# Antibody mutations at the surface of a putative transcriptional regulator

The surface covered by this antibody Fv combines helices and loops, with hydrophobic side chains lying among polar and charged ones. It belongs to a putative transcriptional regulator from Cyanobacteriota. All structures and binding effects described here are computed, not measured.

Target: METKRDQPLTLAQLRERANFTQAQLAVTMGVSVSTVSDWENGKKEPRLKHFRLLMEFLGCTFEELCEAFDQVKRR

Starting design: VH: QVQLVQSGAEVKKPGASVKVSCKASGYNVDDYSTQWVRQAPGQGLEWMGEILPLNLLKEYTENFKDRVTMTRDTSTSTVYMELSSLRSEDTAVYYCARVSPPYGGGRKSDVWGQGTLVTVSS VL: DIQMTQSPSSLSASVGDRVTITCGASENINKHLNWYQQKPGKAPKLLIYGADNLADGVPSRFSGSGSGTDFTLTISSLQPEDFATYYCQNVLVPPKTFGQGTKVEIK

Numbering is sequential along each chain. Initially, the heavy chain covers target residues from Lys49 to Gly59, while the light chain meets target Asn19, Phe20 and Gln24. Each round mutates the template, the best design so far, and mutations carry forward only where stated.

## Round 1

Changing heavy-chain leucine 52 to glycine and leucine 56 to isoleucine, with light-chain histidine 32 to isoleucine, weakens predicted binding. In the template, both leucines rest against target Leu53, and the histidine hydrogen-bonds to the target Asn19 backbone, which isoleucine's side chain cannot do. The variant has no reliable pose, so the cause is uncertain.

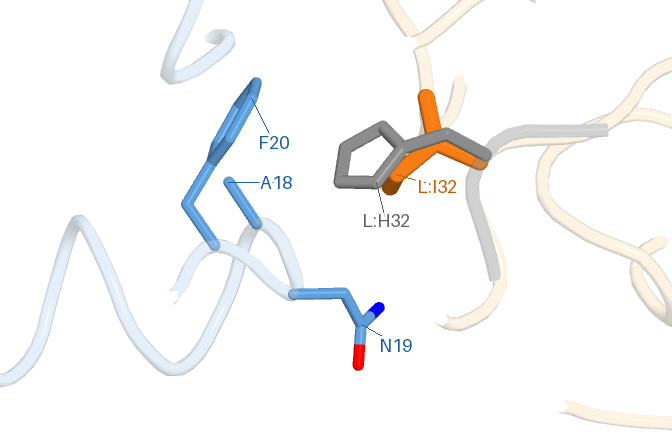
Light-chain histidine 32 (gray) to isoleucine (orange), with target Ala18, Asn19 and Phe20 (blue). In every panel, a dashed line is a polar contact in that particular model; the discussion ignores those that don't recur across predictions.

## Round 2

For heavy-chain proline 101 to arginine and glycine 104 to serine, with light-chain asparagine 28 to serine, the prediction is that binding deteriorates. Of the original residues, only the proline makes substantial contact, against target Glu56. The new contacts are unresolved, but replacing proline and glycine may reshape CDR-H3.

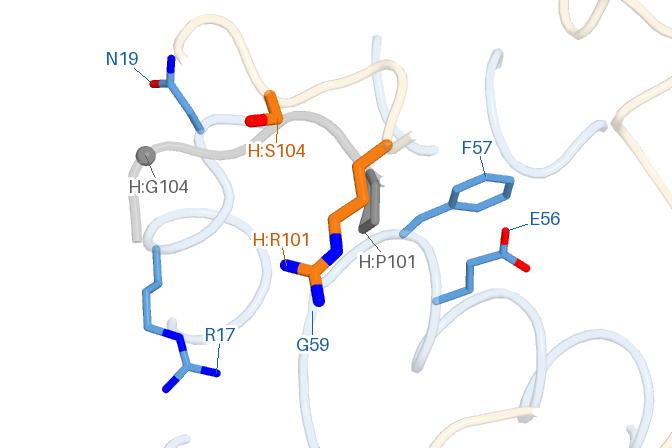
Heavy-chain proline 101 to arginine and glycine 104 to serine, with target Glu56 and Gly59.

## Round 3

The binder with heavy-chain serine 33 to tyrosine, heavy-chain leucine 56 to tryptophan and light-chain histidine 32 to leucine is expected to bind less avidly than the template. Its placement is uncertain. The larger rings may crowd the target helix, and leucine cannot reproduce histidine's hydrogen bond to target Asn19.

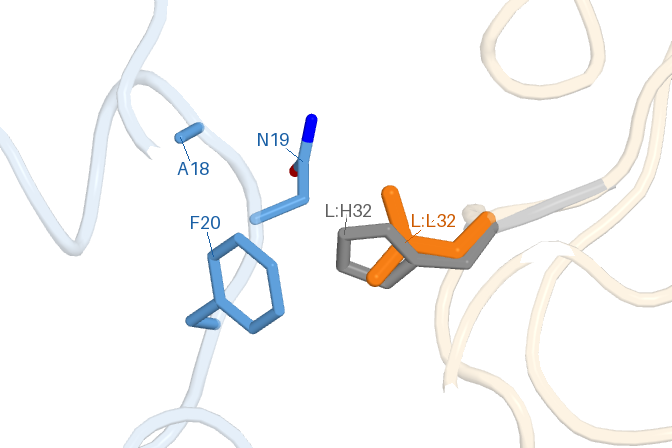
Light-chain histidine 32 to leucine, with target Asn19 and Phe20.

## Round 4

Changing heavy-chain proline 53 to valine, leucine 56 to glutamine and tyrosine 103 to leucine lowers predicted affinity. The template's proline lies against target Glu56, its leucine against Lys49 and Leu53, and its tyrosine against Gly59. Without a dependable new pose, the contacts do not explain the loss.

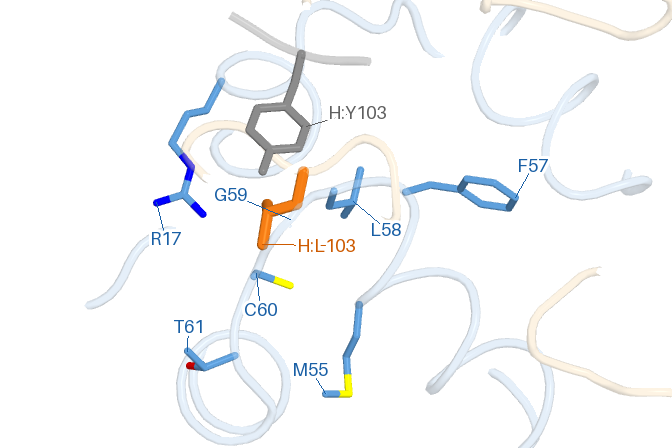
Heavy-chain tyrosine 103 to leucine, with target Leu58, Gly59 and Cys60.

## Round 5

With heavy-chain aspartate 30 to serine, plus light-chain asparagine 30 to valine and valine 93 to isoleucine, modelled binding deteriorates. The asparagine hydrogen-bonds to the target Asn19 backbone, whereas the other two residues only graze the target. Losing that bond may matter, although the variant cannot be placed reliably.

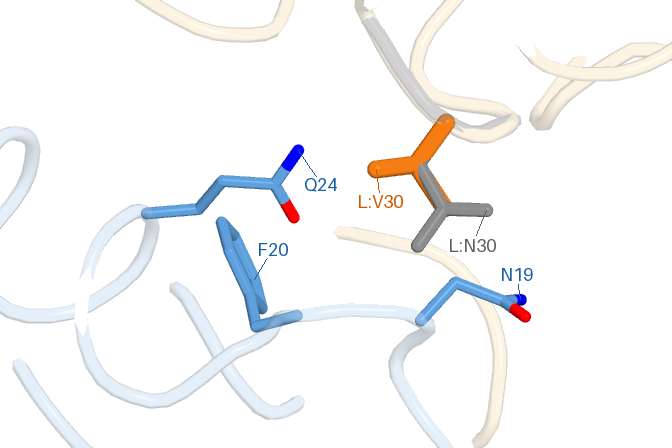
Light-chain asparagine 30 to valine, with target Asn19 and Gln24.

## Round 6

A binder carrying heavy-chain proline 101 to tyrosine, with light-chain asparagine 30 to serine and histidine 32 to glutamine, is predicted to bind less tightly than the template. No clear pose emerges. Both light-chain replacements remain polar, but may lack the geometry to preserve the hydrogen bonds to target Asn19.

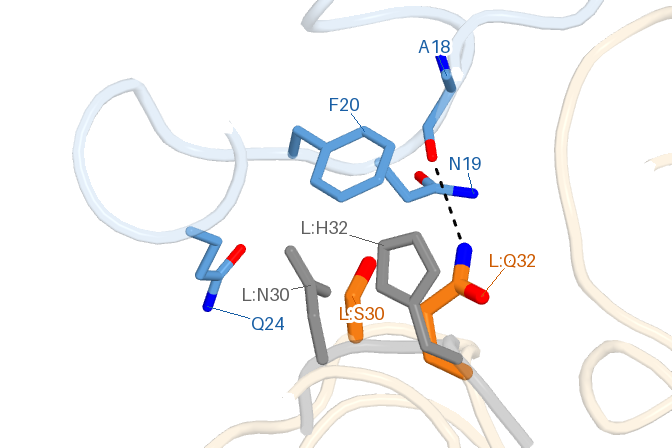
Light-chain asparagine 30 to serine and histidine 32 to glutamine, with target Asn19 and Phe20.

## Round 7

Changing heavy-chain leucine 54 to phenylalanine, with light-chain asparagine 30 to leucine and leucine 92 to arginine, leaves predicted binding about unchanged. The antibody sits differently, however. The phenylalanine meets target Leu48, the new leucine meets target Pro8, and the arginine forms a salt bridge with target Glu67. These contacts may offset those lost at target Arg52, Asn19, Phe20 and Gln24.

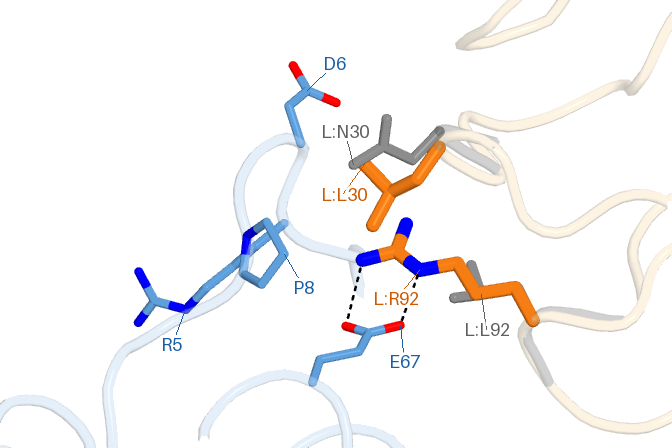
Light-chain asparagine 30 to leucine and leucine 92 to arginine, with target Pro8 and Glu67.

## Round 8

For heavy-chain proline 101 to tryptophan, with light-chain asparagine 30 to isoleucine and leucine 92 to methionine, computed binding deteriorates. The new contacts are unknown, but added hydrophobic bulk seemingly fails to replace the proline's fit against target Glu56 and the asparagine's bond to target Asn19.

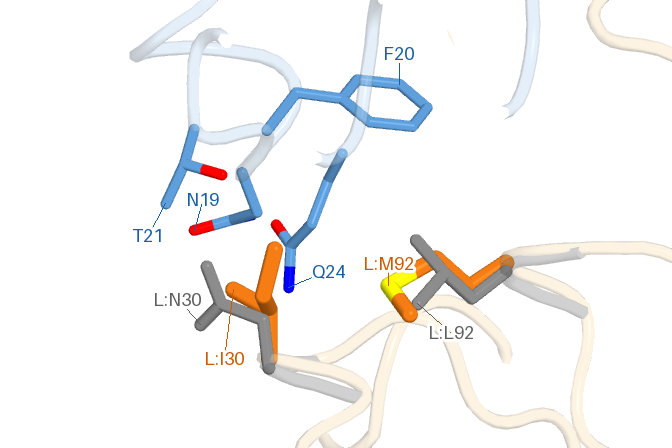
Light-chain asparagine 30 to isoleucine and leucine 92 to methionine, with target Asn19 and Phe20.

## Round 9

The binder with heavy-chain tyrosine 32 to glutamine and leucine 54 to tyrosine, plus light-chain leucine 92 to lysine, is expected to bind less avidly than the template. Light-chain Leu92 originally covers target Phe20 and Gln24. A charge may suit that aromatic ring poorly, though the new arrangement is unresolved.

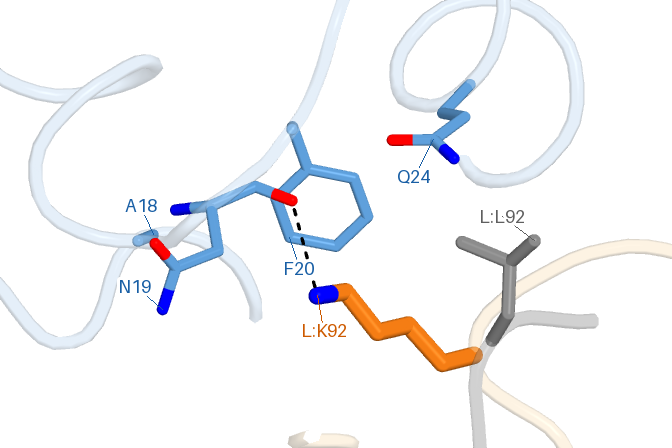
Light-chain leucine 92 to lysine, with target Phe20 and Gln24.

## Round 10

Changing heavy-chain tyrosine 103 to leucine and glycine 104 to phenylalanine, with light-chain lysine 96 to arginine, strengthens predicted binding. Heavy-chain position 103 gives up its contact with target Gly59, but Phe104 lies against target Arg17, where glycine had no steady partner. Aromatic rings often pair well with arginine. Light-chain Arg96 brushes target Phe57, and the unmutated heavy-chain Arg107 gains a salt bridge with target Glu56, suggesting that CDR-H3 settles differently. The contributions cannot be separated, and all three mutations enter the template.

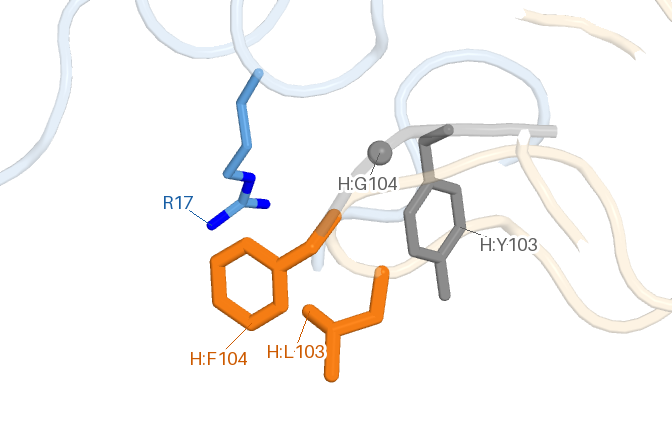
Heavy-chain tyrosine 103 to leucine and glycine 104 to phenylalanine, with target Arg17.

## Round 11

With heavy-chain leucine 56 to proline, proline 101 to phenylalanine and phenylalanine 104 to tyrosine, modelled binding holds roughly steady. The pose shifts: heavy-chain Phe101 reaches target Phe57, and Tyr104 spans target Arg17 and Ala18. Meanwhile, heavy-chain Pro56 disengages and Ser33 loses its hydrogen bond to target Glu56. Gains and losses appear to cancel.

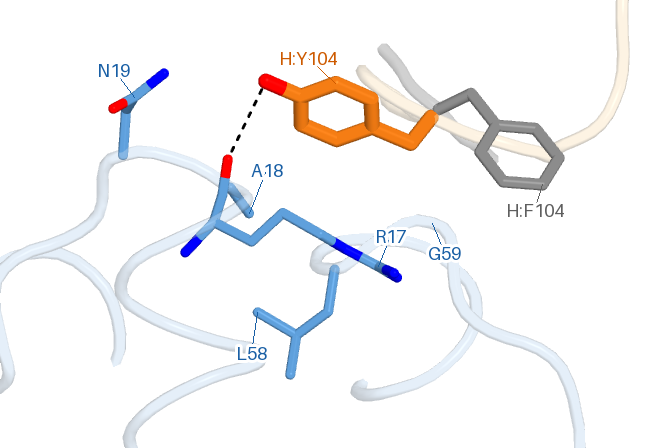
Heavy-chain phenylalanine 104 to tyrosine, with target Arg17 and Ala18.

## Round 12

A binder carrying heavy-chain leucine 56 to isoleucine and proline 101 to phenylalanine, with light-chain valine 93 to threonine, is predicted to bind less tightly than the template. Isoleucine branches nearer the backbone and may fit target Lys49, Arg52 and Leu53 less well than leucine, but no trustworthy pose confirms this.

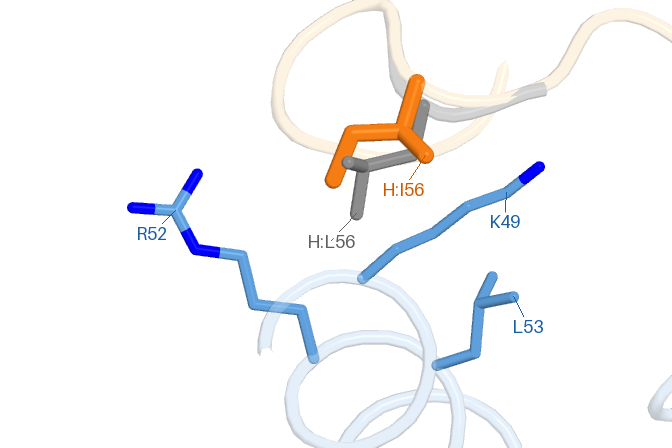
Heavy-chain leucine 56 to isoleucine, with target Lys49, Arg52 and Leu53.

## Round 13

Changing heavy-chain leucine 52 to glutamate and leucine 56 to isoleucine, with light-chain isoleucine 29 to arginine, greatly weakens predicted binding. Heavy-chain Leu52 skims target Leu53 and Phe57, a hydrophobic patch probably ill suited to glutamate. The arginine might also disturb CDR-L1. The variant's own contacts remain undetermined.

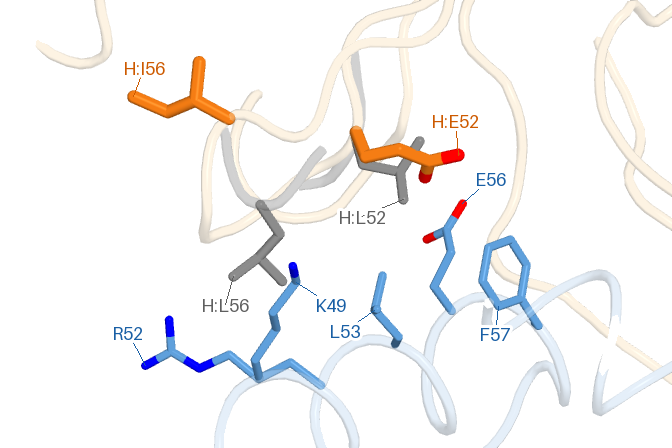
Heavy-chain leucine 52 to glutamate and leucine 56 to isoleucine, with target Leu53 and Phe57.

## Round 14

For heavy-chain serine 33 to isoleucine and phenylalanine 104 to valine, with light-chain leucine 92 to glycine, computed binding deteriorates sharply. Although the pose is unclear, the mutations remove three plausible supports: the hydroxyl bonded to target Glu56, the ring against Arg17, and the side chain covering Phe20 and Gln24.

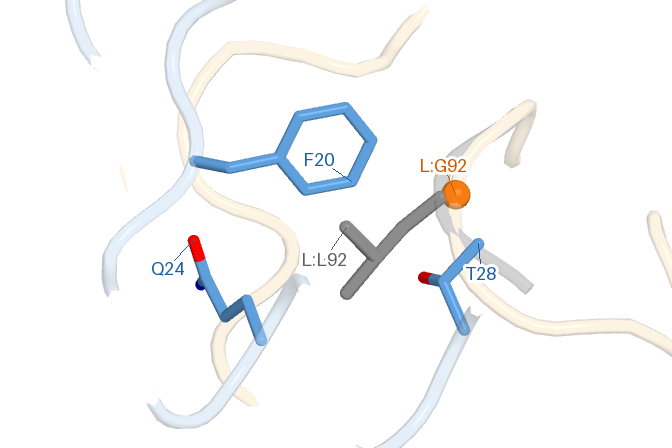
Light-chain leucine 92 to glycine, with target Phe20, Gln24 and Thr28.

## Round 15

The binder with heavy-chain leucine 54 to serine and leucine 56 to aspartate, plus light-chain isoleucine 29 to leucine, is expected to bind far less avidly than the template. Together, the original leucines cover target Lys49, Arg52 and Leu53. This basic patch may favor packing along its carbon chains over an opposing charge, though the variant lacks a credible placement.

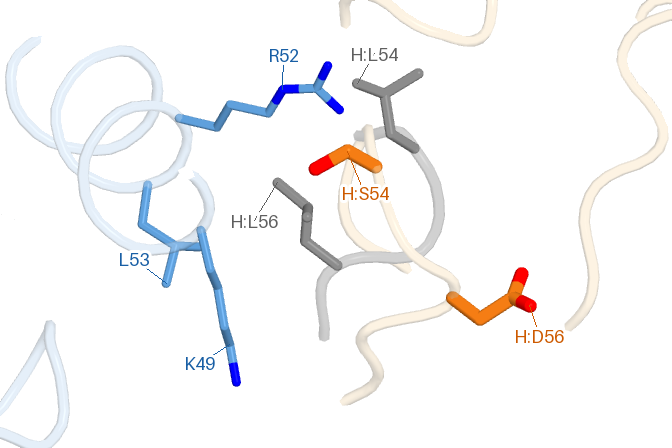
Heavy-chain leucine 54 to serine and leucine 56 to aspartate, with target Lys49 and Arg52.

## Round 16

Changing heavy-chain proline 53 to asparagine, with light-chain isoleucine 29 to leucine and lysine 31 to serine, greatly lowers predicted affinity. The proline rests on target Glu56, while both light-chain residues make only glancing contact. A loosened CDR-H2 is one possible cause, but the new geometry is uncertain.

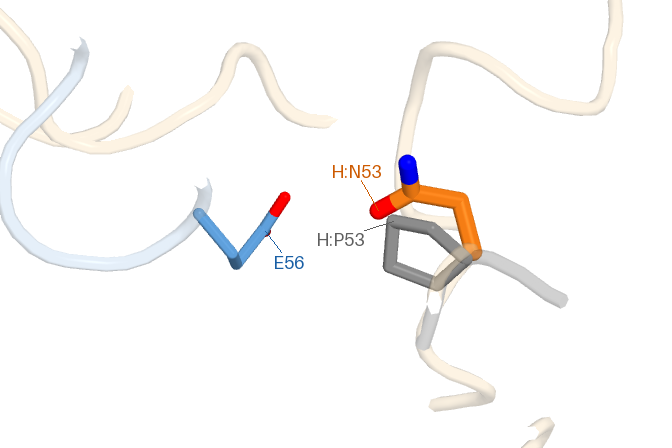
Heavy-chain proline 53 to asparagine, with target Glu56.

## Round 17

With heavy-chain proline 102 to valine, leucine 103 to arginine and phenylalanine 104 to glycine, modelled binding improves greatly. Where leucine had no steady contact, heavy-chain Arg103 forms a salt bridge with target Glu64, despite the like charge of target Arg17 nearby. Heavy-chain Val102 touches target Gly59 more lightly than proline does, while the restored Gly104 trades packing against target Arg17 for a backbone-to-backbone hydrogen bond with Gly59. Light-chain Asn30 also gains a hydrogen bond to target Gln24.

A more flexible loop, anchored by a charge pair, may approach the target backbone more closely. Glycine alone is an unlikely explanation, since the starting design has it too. All three mutations are kept.

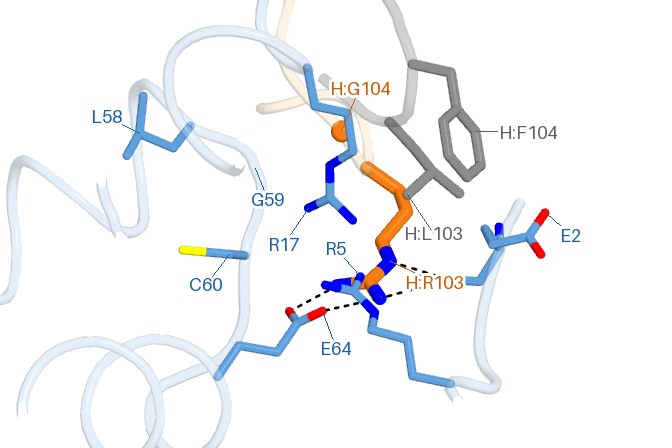
Heavy-chain leucine 103 to arginine and phenylalanine 104 to glycine, with target Arg17, Gly59 and Glu64.

## Final design and target preferences

The round 17 design is the best overall, with predicted binding far above the start and a moderately confident interface. Its net mutations are heavy-chain proline 102 to valine and tyrosine 103 to arginine, and light-chain lysine 96 to arginine.

Final design: VH: QVQLVQSGAEVKKPGASVKVSCKASGYNVDDYSTQWVRQAPGQGLEWMGEILPLNLLKEYTENFKDRVTMTRDTSTSTVYMELSSLRSEDTAVYYCARVSPVRGGGRKSDVWGQGTLVTVSS VL: DIQMTQSPSSLSASVGDRVTITCGASENINKHLNWYQQKPGKAPKLLIYGADNLADGVPSRFSGSGSGTDFTLTISSLQPEDFATYYCQNVLVPPRTFGQGTKVEIK

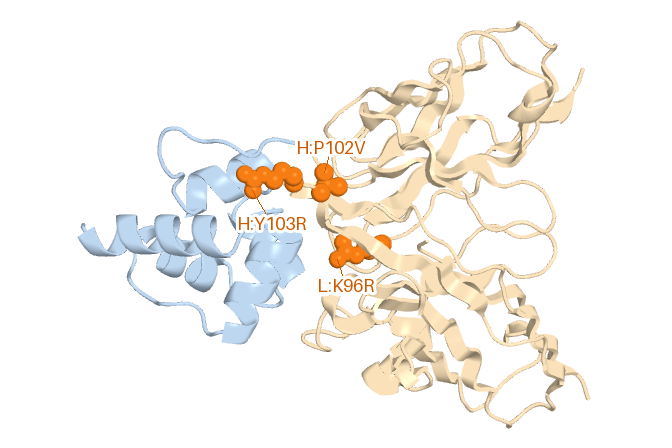
The final complex, with the target pale blue, the binder pale orange and side chains differing from the start as orange spheres.

In the heavy chain, the predictions favor a positive side chain at position 103 facing target Glu64, together with glycines at 104 and 105 that bond to the backbones of target Gly59 and Leu58. Along the target helix from Lys49 to Phe57, they favor nonpolar packing by heavy-chain Leu52, Pro53, Leu56 and Pro101, with the small, polar Ser33 bonding to target Glu56.

In the light chain, they favor hydrogen-bonding side chains, Asn30 and His32, at the target Asn19 backbone, and hydrophobic Leu92 and Val93 over target Phe20 and Val27.

Because mutations always come in groups, each preference is an inference. On that basis, the predictions argue against acidic replacements for the CDR-H2 leucines, removing the side chain that covers target Phe20, and sacrificing the hydrogen bonds to target Asn19 for hydrophobic bulk.